The target is the EIIB component of the oligo-beta-mannoside-specific phosphotransferase system (PTS) of Bacillus subtilis, and the binder is a 123-residue nanobody.

Target sequence: MKKILLACSSGMSTSLLVTKMKEYAQSIGEEAEIWAVGQDKAKEDMRKADAVLIGPQMSFLKSELQKEADQYNIQVEVIDMMAYGMADGKKAYEQALSLMVNQ

Starting nanobody: EVQLVESGGGVVQPGRSLRLSCAASGFSISENNMHWVRQAPGKGLEWIGNIFYFGITLYNPSLKSLVTISRDDSTNTLYLQMNSLRAEDTAIYYCARTDPENFLPLPEYFQSWGKGTLVTVSS

Here is the predicted structure of the unmutated complex.
């Protein structure tokens, strides 16, 4: 099971993005746990994740969050702006998968 | 009380540039997500792009090389710069607002709309 954390502000748009990512994973037969938290819980929750995508408004925290994530051998990246701004679940899910490979 | 007023439309020749303005009142554009959309004759709404409250812009990929969105927080005004205009850019252009949590370019999420400004690209 793949575990993907979105660290970004909550709201209808973020909830829809999570839903679209789950729908895409199901459509290709993959089991995934996908959830969103705000900035305050990102460090705590990242230990549960295989990859972390952060919202664009948190991009200045990428280095700090990556240092924390290094303890768990996971990668942190700013979510693709088109995936974020359009709730493109496939693009966001594929971005998260790319963080899980050693390439 | 909340108002969005577009201006700057008119007839322009193909290949020219045009800057549209959207004057906002009743709210601060720096605390909201602001969008530009257009509707060509006989067509549905087409999203052009937005500027998020945190200042980043996002564009419809089919238009991103032709347009630039900016804002002036001191005058509470949103701008759309359009370059290399073509006949297919003829449309009514609208600005719209969503609050920070509702940033998606879905018309049902737009909380405020302007009345639009007509741009006609004609030789």
């Amino acid at each position: 099971m793949k575990k993907i954390l979105l660290a970004c502000s909550s709201g209808m748009s973020t909830s829809l993005l999570v839903t679209k990512m789950k729908e895409y994973a199901q459509s290709i037969g993959e089991e995934a746990e996908i959830w969103a938290v705000g900035q305050d819980k990102a460090k705590e929750d990242m230990r549960k994740a295989d990859a972390v995508l952060i919202g664009p408004q948190m991009s200045f925290l990428k280095s700090e969050l990556q240092k924390e994530a290094d303890q768990y051998n996971i990668q942190v990246e700013v979510i693709d702006m088109m995936a974020y701004g359009m709730a493109d679940g496939k693009k966001a899910y594929e971005q998260a998968l790319s963080l899980m490979v050693n390439q | 009380e909340v108002q969005l007023v577009e201006s700057g439309g008119g007839v322009v020749q193909p290949g020219r540039s045009l800057r549209l303005s959207c004057a906002a009142s009743g709210f601060s554009i720096s605390e909201n997500n602001m969008h530009w959309v257009r509707q060509a004759p006989g067509k549905g709404l087409e999203w052009i792009g937005n500027i998020f409250y945190f200042g980043i812009t996002l564009y419809n990929p089919s238009l991103k090389s032709l347009v630039t969105i900016s804002r002036d927080d001191s005058t509470n005004t949103l701008y759309l710069q359009m370059n290399s205009l073509r006949a297919e850019d003829t449309a009514i252009y609208y600005c719209a607002r969503t609050d920070p949590e509702n940033f998606l370019p879905l018309p049902e999420y737009f909380q405020s709309w302007g009345k639009g400004t007509l741009v006609t690209v004609s030789s």

The site spans target residues S10 to S13 and L16, the loop residues P56 and Q57, and a methionine-rich, mostly helical stretch from M81 to A87. Numbering runs sequentially along each chain, without an antibody scheme. All structures and outcomes here are computed predictions, untested by experiment.

## Positions 52 and 101

The first candidate changes F to W at binder position 52, in CDR2, and E to D at position 101, in CDR3. F52 rests against target M81 and Y84, while E101 hydrogen-bonds through its backbone to target S13. Is the pair likely to make the binder stickier?

Yes, it is predicted to be far stickier, and becomes the best design so far. W52 adds target P56 and G85, while D101 touches target G11 and bonds backbone to backbone with M12 and S13. Binder N102 and L104 also gain target M12. This candidate alone cannot divide the credit.

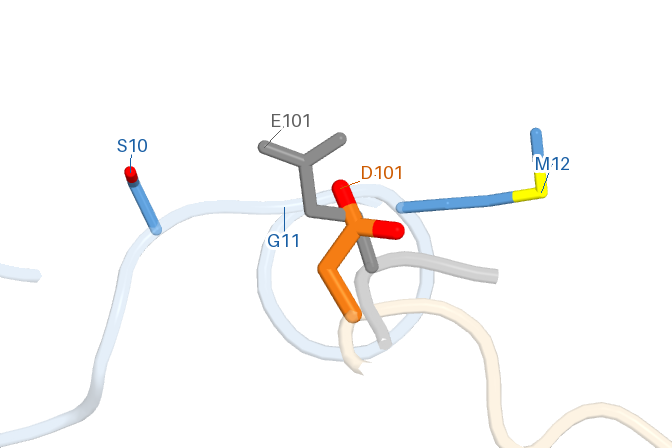
E to D at position 101 near target S10, G11 and M12, with the old side chain gray, the new one orange and target residues blue. In every panel, a dashed line is a polar contact in that particular model; a bond that most other predictions lack is treated as absent in the text.

## Position 101

D101 lies against target G11 and bonds to the backbone of M12 and S13. What affinity change is expected from returning D to E at position 101?

A decrease is expected, so D stays. Glutamate keeps G11 and S13 but loses the bond to M12. The charge is unchanged, so its extra length may suit this tight turn less well.

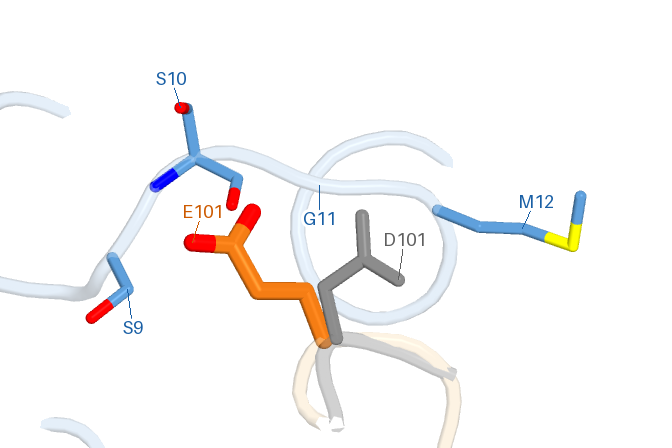
D to E at position 101, near target S9, S10, G11 and M12.

## Position 52

W52 covers target P56, M81, Y84 and G85. Does returning W to F at position 52 damage binding?

It does; predicted binding suffers, and W stays. The smaller ring loses P56 and G85, and binder D101 loses its backbone bonds to target M12 and S13. Tryptophan probably bridges the target's loop and helix better. Both initial substitutions therefore appear to contribute.

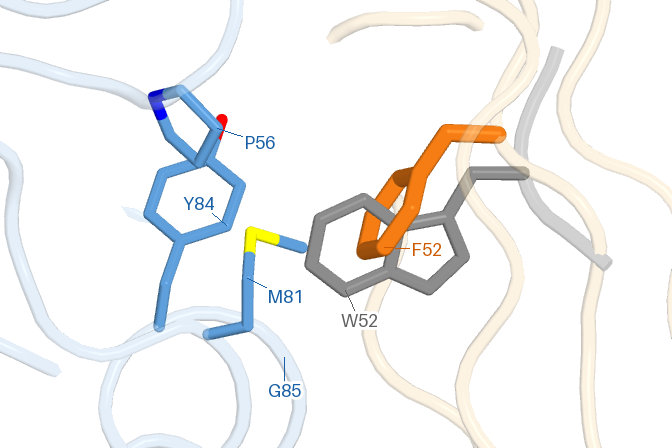
W to F at position 52, among target P56, M81, Y84 and G85.

## Position 102

In CDR3, N102 leans on target M12. Is it true that N to T at position 102 strengthens binding?

No, predicted binding gets far weaker, and the substitution is dropped. The nanobody cannot be placed reliably on the target, so there are no contacts to explain why.

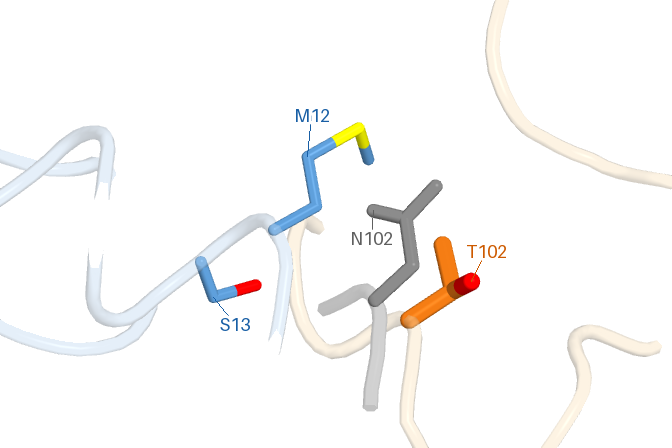
N to T at position 102, beside target M12 and S13.

## Position 102 again

Would N to W at position 102, putting a large ring in place of the amide against target M12, make a weaker binder?

Yes, it is predicted to be far weaker, so N stays. Tryptophan still touches M12, but binder D101 loses target G11 and its bond to M12, and binder F54 loses target P56. Since both a small and a large replacement fare badly, asparagine may support the shape of CDR3.

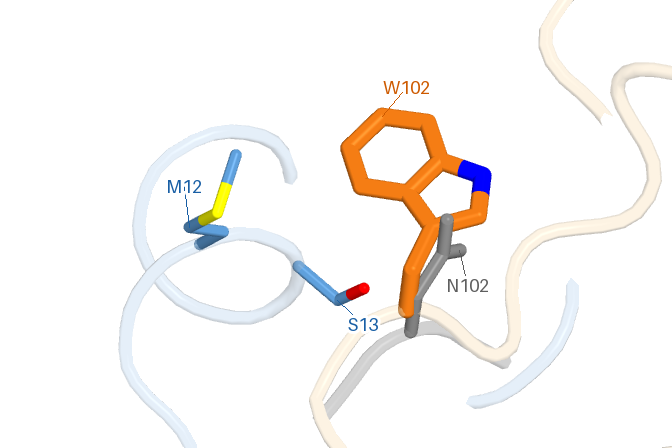
N to W at position 102, beside target M12 and S13.

## Position 105

P105, in CDR3, sits against target M86. Is P to V at position 105 likely to make the binder stickier?

Yes, tighter binding is predicted, and this becomes the best design so far. Valine keeps M86, touches target G85 and forms a backbone-to-backbone hydrogen bond with it. Proline has no amide hydrogen to donate, which plausibly explains the gain. Nearby contacts shift too, with binder framework residues W47 and P61 now meeting target M82.

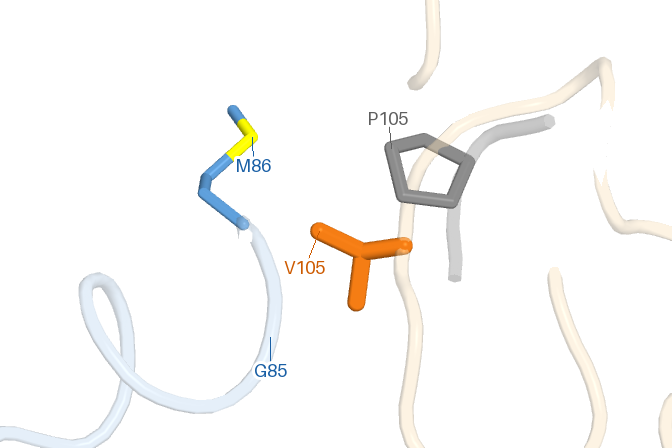
P to V at position 105, next to target G85 and M86.

## Positions 59 and 101

This candidate combines Y to M at position 59, in CDR2, with D to S at position 101. Y59 only grazes target M82, while D101 now touches target G11 and bonds through its backbone to S13. What is the expected change in affinity?

Modelled affinity falls, and neither is kept. M59 remains peripheral, and S101 makes backbone bonds to target S10 and S13. However, binder W52 loses target Y84, and binder L104 loses target M12 and S13. Those losses may matter, but neither substitution can be blamed alone.

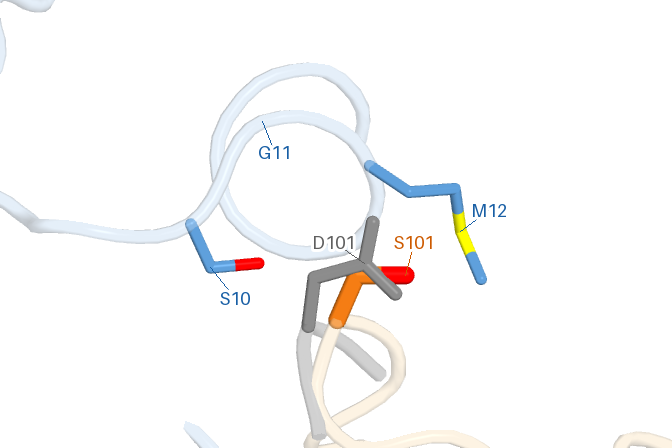
D to S at position 101, near target S10, G11 and M12.

## Position 58

L58, in CDR2, nestles against target M81 and M82. Does L to V at position 58 harm binding?

It does in the prediction, so L stays. Valine still reaches both methionines, but binder P61 loses target M82 and binder Y109 loses target M12. The shorter side chain may alter how the nanobody sits.

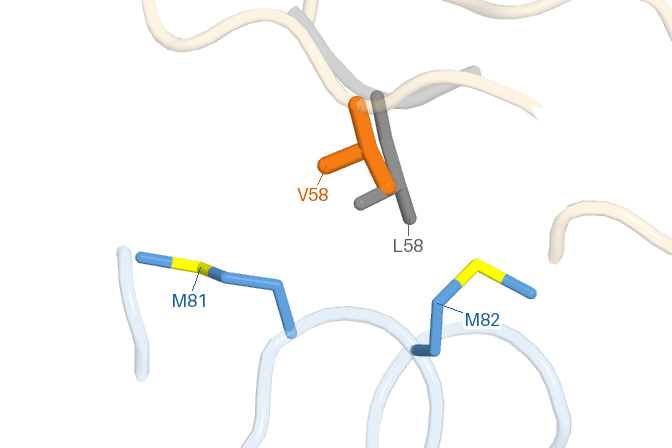
L to V at position 58, against target M81 and M82.

## Position 103

In CDR3, F103 touches target S13, Q57 and Y84, and its backbone bonds to S13. Is it true that F to S at position 103 strengthens binding?

Yes, predicted binding improves slightly, making this the best design so far. Serine keeps the backbone bond and Y84 while giving up the other packing. The ring seems dispensable, though the contacts do not explain the gain.

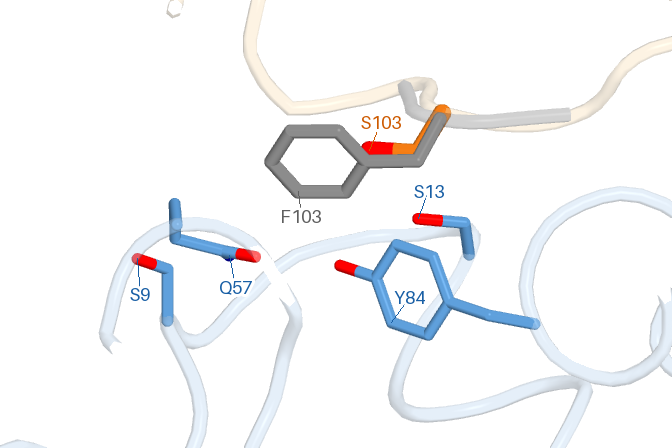
F to S at position 103, among target S9, S13, Q57 and Y84.

## Position 101 revisited

D101 now holds target S13 through a backbone hydrogen bond. Does D to I at position 101 make a weaker binder?

No, predicted binding barely shifts, and D is retained. Isoleucine keeps that bond and adds a backbone bond with target M12. The charge thus seems unnecessary at this stage, perhaps because the main chain does the bonding.

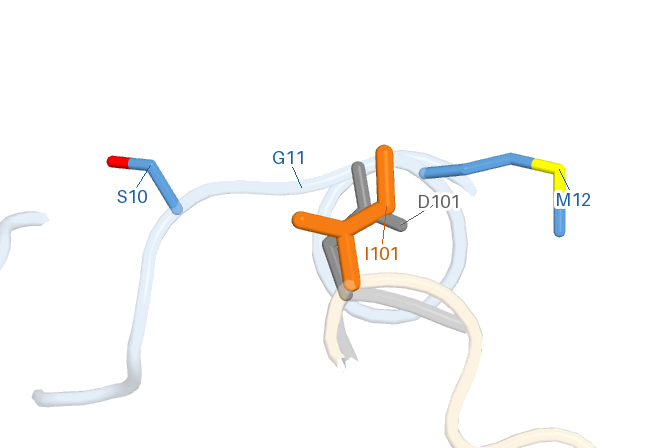
D to I at position 101, near target S10, G11 and M12.

## Position 104

L104, in CDR3, fits against target M12, S13 and L16. Is L to F at position 104 likely to make the binder stickier?

No, it is predicted to be less sticky, so L stays. The ring keeps those partners and reaches target A87, but binder V105 loses target M86. The added bulk may displace that neighbour.

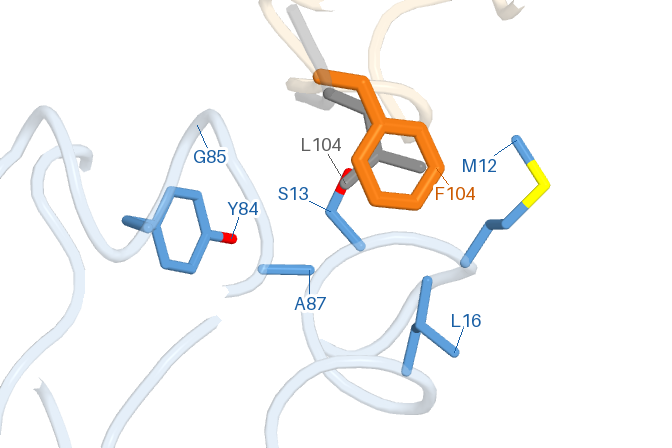
L to F at position 104, with target M12, S13, L16 and A87 among the residues shown.

## Position 54

F54, in CDR2, lies over target P56 and Q57. What affinity change is expected from F to Y at position 54?

None to speak of is predicted, and F stays. Tyrosine covers the same residues, suggesting that the shared ring matters more than the hydroxyl. Binder S103 gains a hydrogen bond to target S10 without evident benefit.

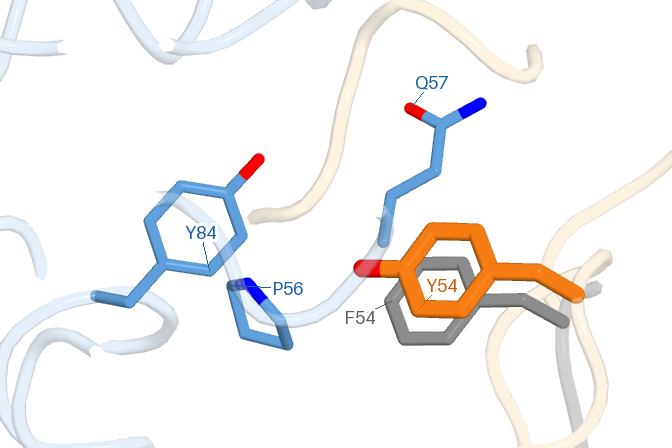
F to Y at position 54, beside target P56, Q57 and Y84.

## Position 105 again

V105 touches target G85 and M86 and bonds to the G85 backbone. Does V to I at position 105 damage binding?

It doesn't; modelled binding is stable, and V is retained. Isoleucine preserves those interactions and adds target M82. This fits the idea that the backbone bond counts for more than extra bulk.

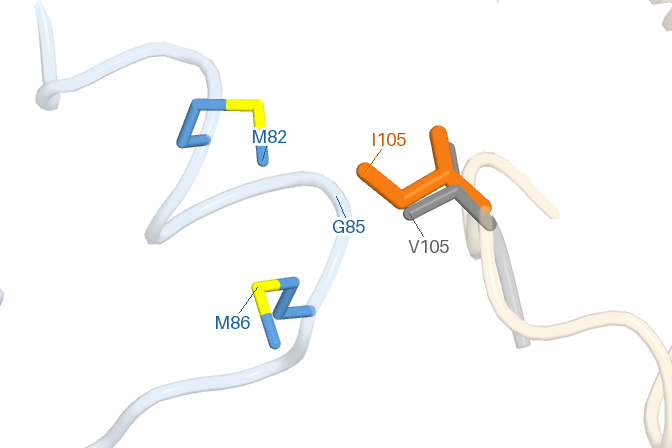
V to I at position 105, next to target M82, G85 and M86.

## Positions 52 and 103

Here W to L at position 52 comes with S to T at position 103. W52 spans target P56, M81 and Y84, while S103 touches target Y84 and bonds to S13. Is it true that the pair strengthens binding?

No, predicted binding is far weaker, and both are discarded. Leucine makes no lasting target contact, and threonine adds a bond to S13 but loses Y84. Binder F54 also loses target P56, and binder L58 and P61 lose target M82. Removing the large ring is a plausible cause, though threonine may contribute.

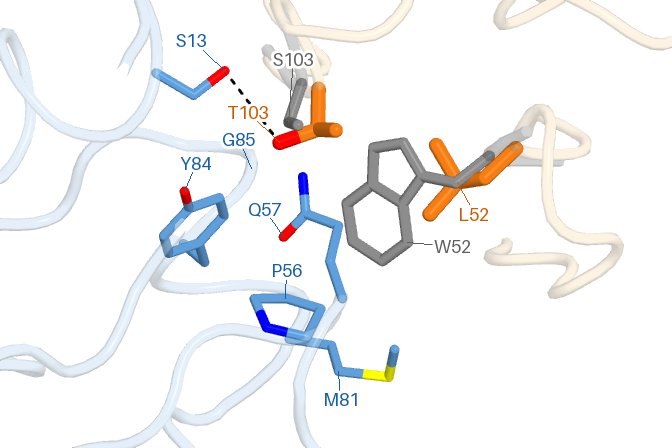
W to L at position 52 and S to T at position 103, among target S13, P56, Q57, M81, Y84 and G85.

## Position 103 again

S103 meets target Y84 and bonds through its backbone to S13. Does S to M at position 103 make a weaker binder?

No, computed binding hardly moves, so S stays. Methionine keeps both interactions and reaches target P56 and Q57, while binder W52 loses target Y84. The backbone bond, common to every residue tried here, may matter more than side-chain reach.

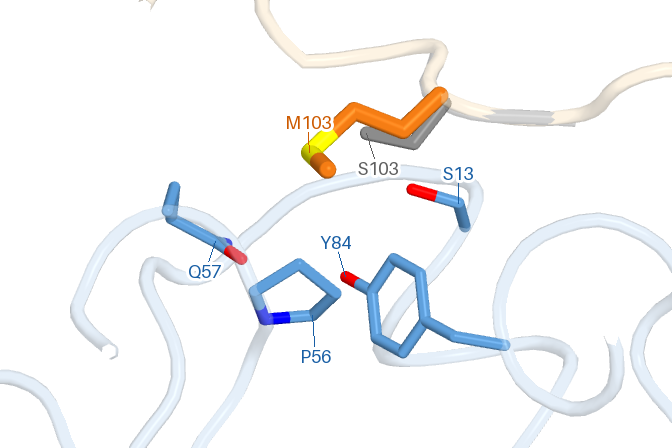
S to M at position 103, among target S13, P56, Q57 and Y84.

## Position 52 revisited

With V105 and S103 in place, W52 contacts target P56, M81 and Y84. Is W to F at position 52 likely to make this version stickier?

No, it is again predicted to be less sticky, and W stays. Phenylalanine holds only M81, supporting the inference that this patch needs the larger ring.

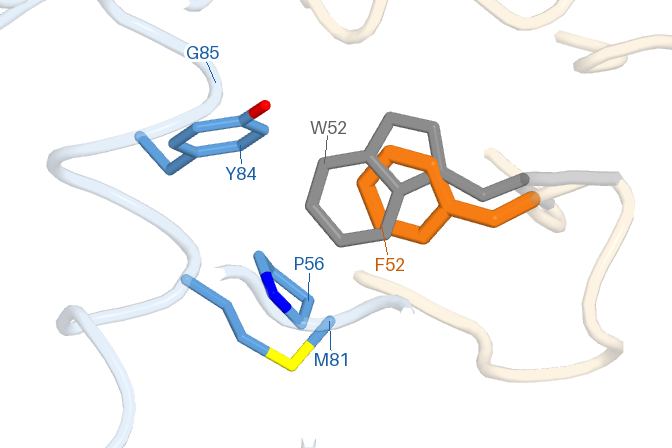
W to F at position 52, near target P56, M81, Y84 and G85.

## What this target wants

The best design overall carries F to W at position 52, E to D at position 101, F to S at position 103 and P to V at position 105. It is predicted to bind far better than the start, with a confidently modelled interface.

Final nanobody: EVQLVESGGGVVQPGRSLRLSCAASGFSISENNMHWVRQAPGKGLEWIGNIWYFGITLYNPSLKSLVTISRDDSTNTLYLQMNSLRAEDTAIYYCARTDPDNSLVLPEYFQSWGKGTLVTVSS

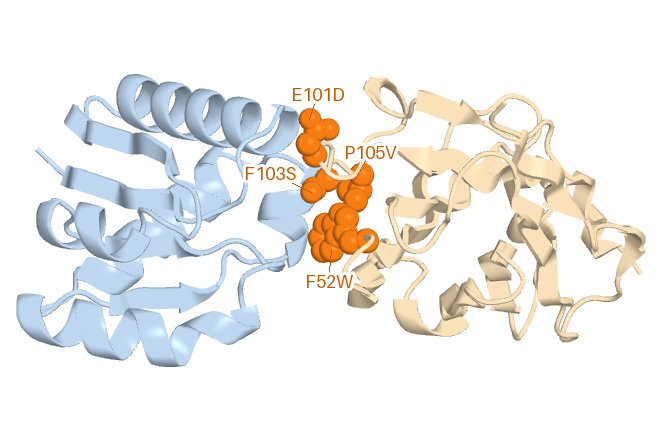
The whole final complex, with the target pale blue, the binder pale orange and the side chains that differ from the start as orange spheres.

In CDR2, the predictions favor broad hydrophobic cover: tryptophan at 52 across target P56, M81 and Y84, an aromatic ring at 54 over target P56 and Q57, and leucine at 58 against target M81 and M82.

In CDR3, they favor backbone hydrogen bonds, from positions 101 and 103 to target S13 and from 105 to target G85. These positions allow some choice: aspartate or isoleucine at 101, serine or methionine at 103, and valine or isoleucine at 105. Asparagine at 102, on target M12, and leucine at 104, on target M12, S13 and L16, are best kept.

The predictions argue against smaller side chains at 52 or 58, glutamate at 101, threonine or tryptophan at 102, phenylalanine at 104 and proline at 105. A side chain that touches more of this target does not necessarily help, especially when its neighbours lose their hold.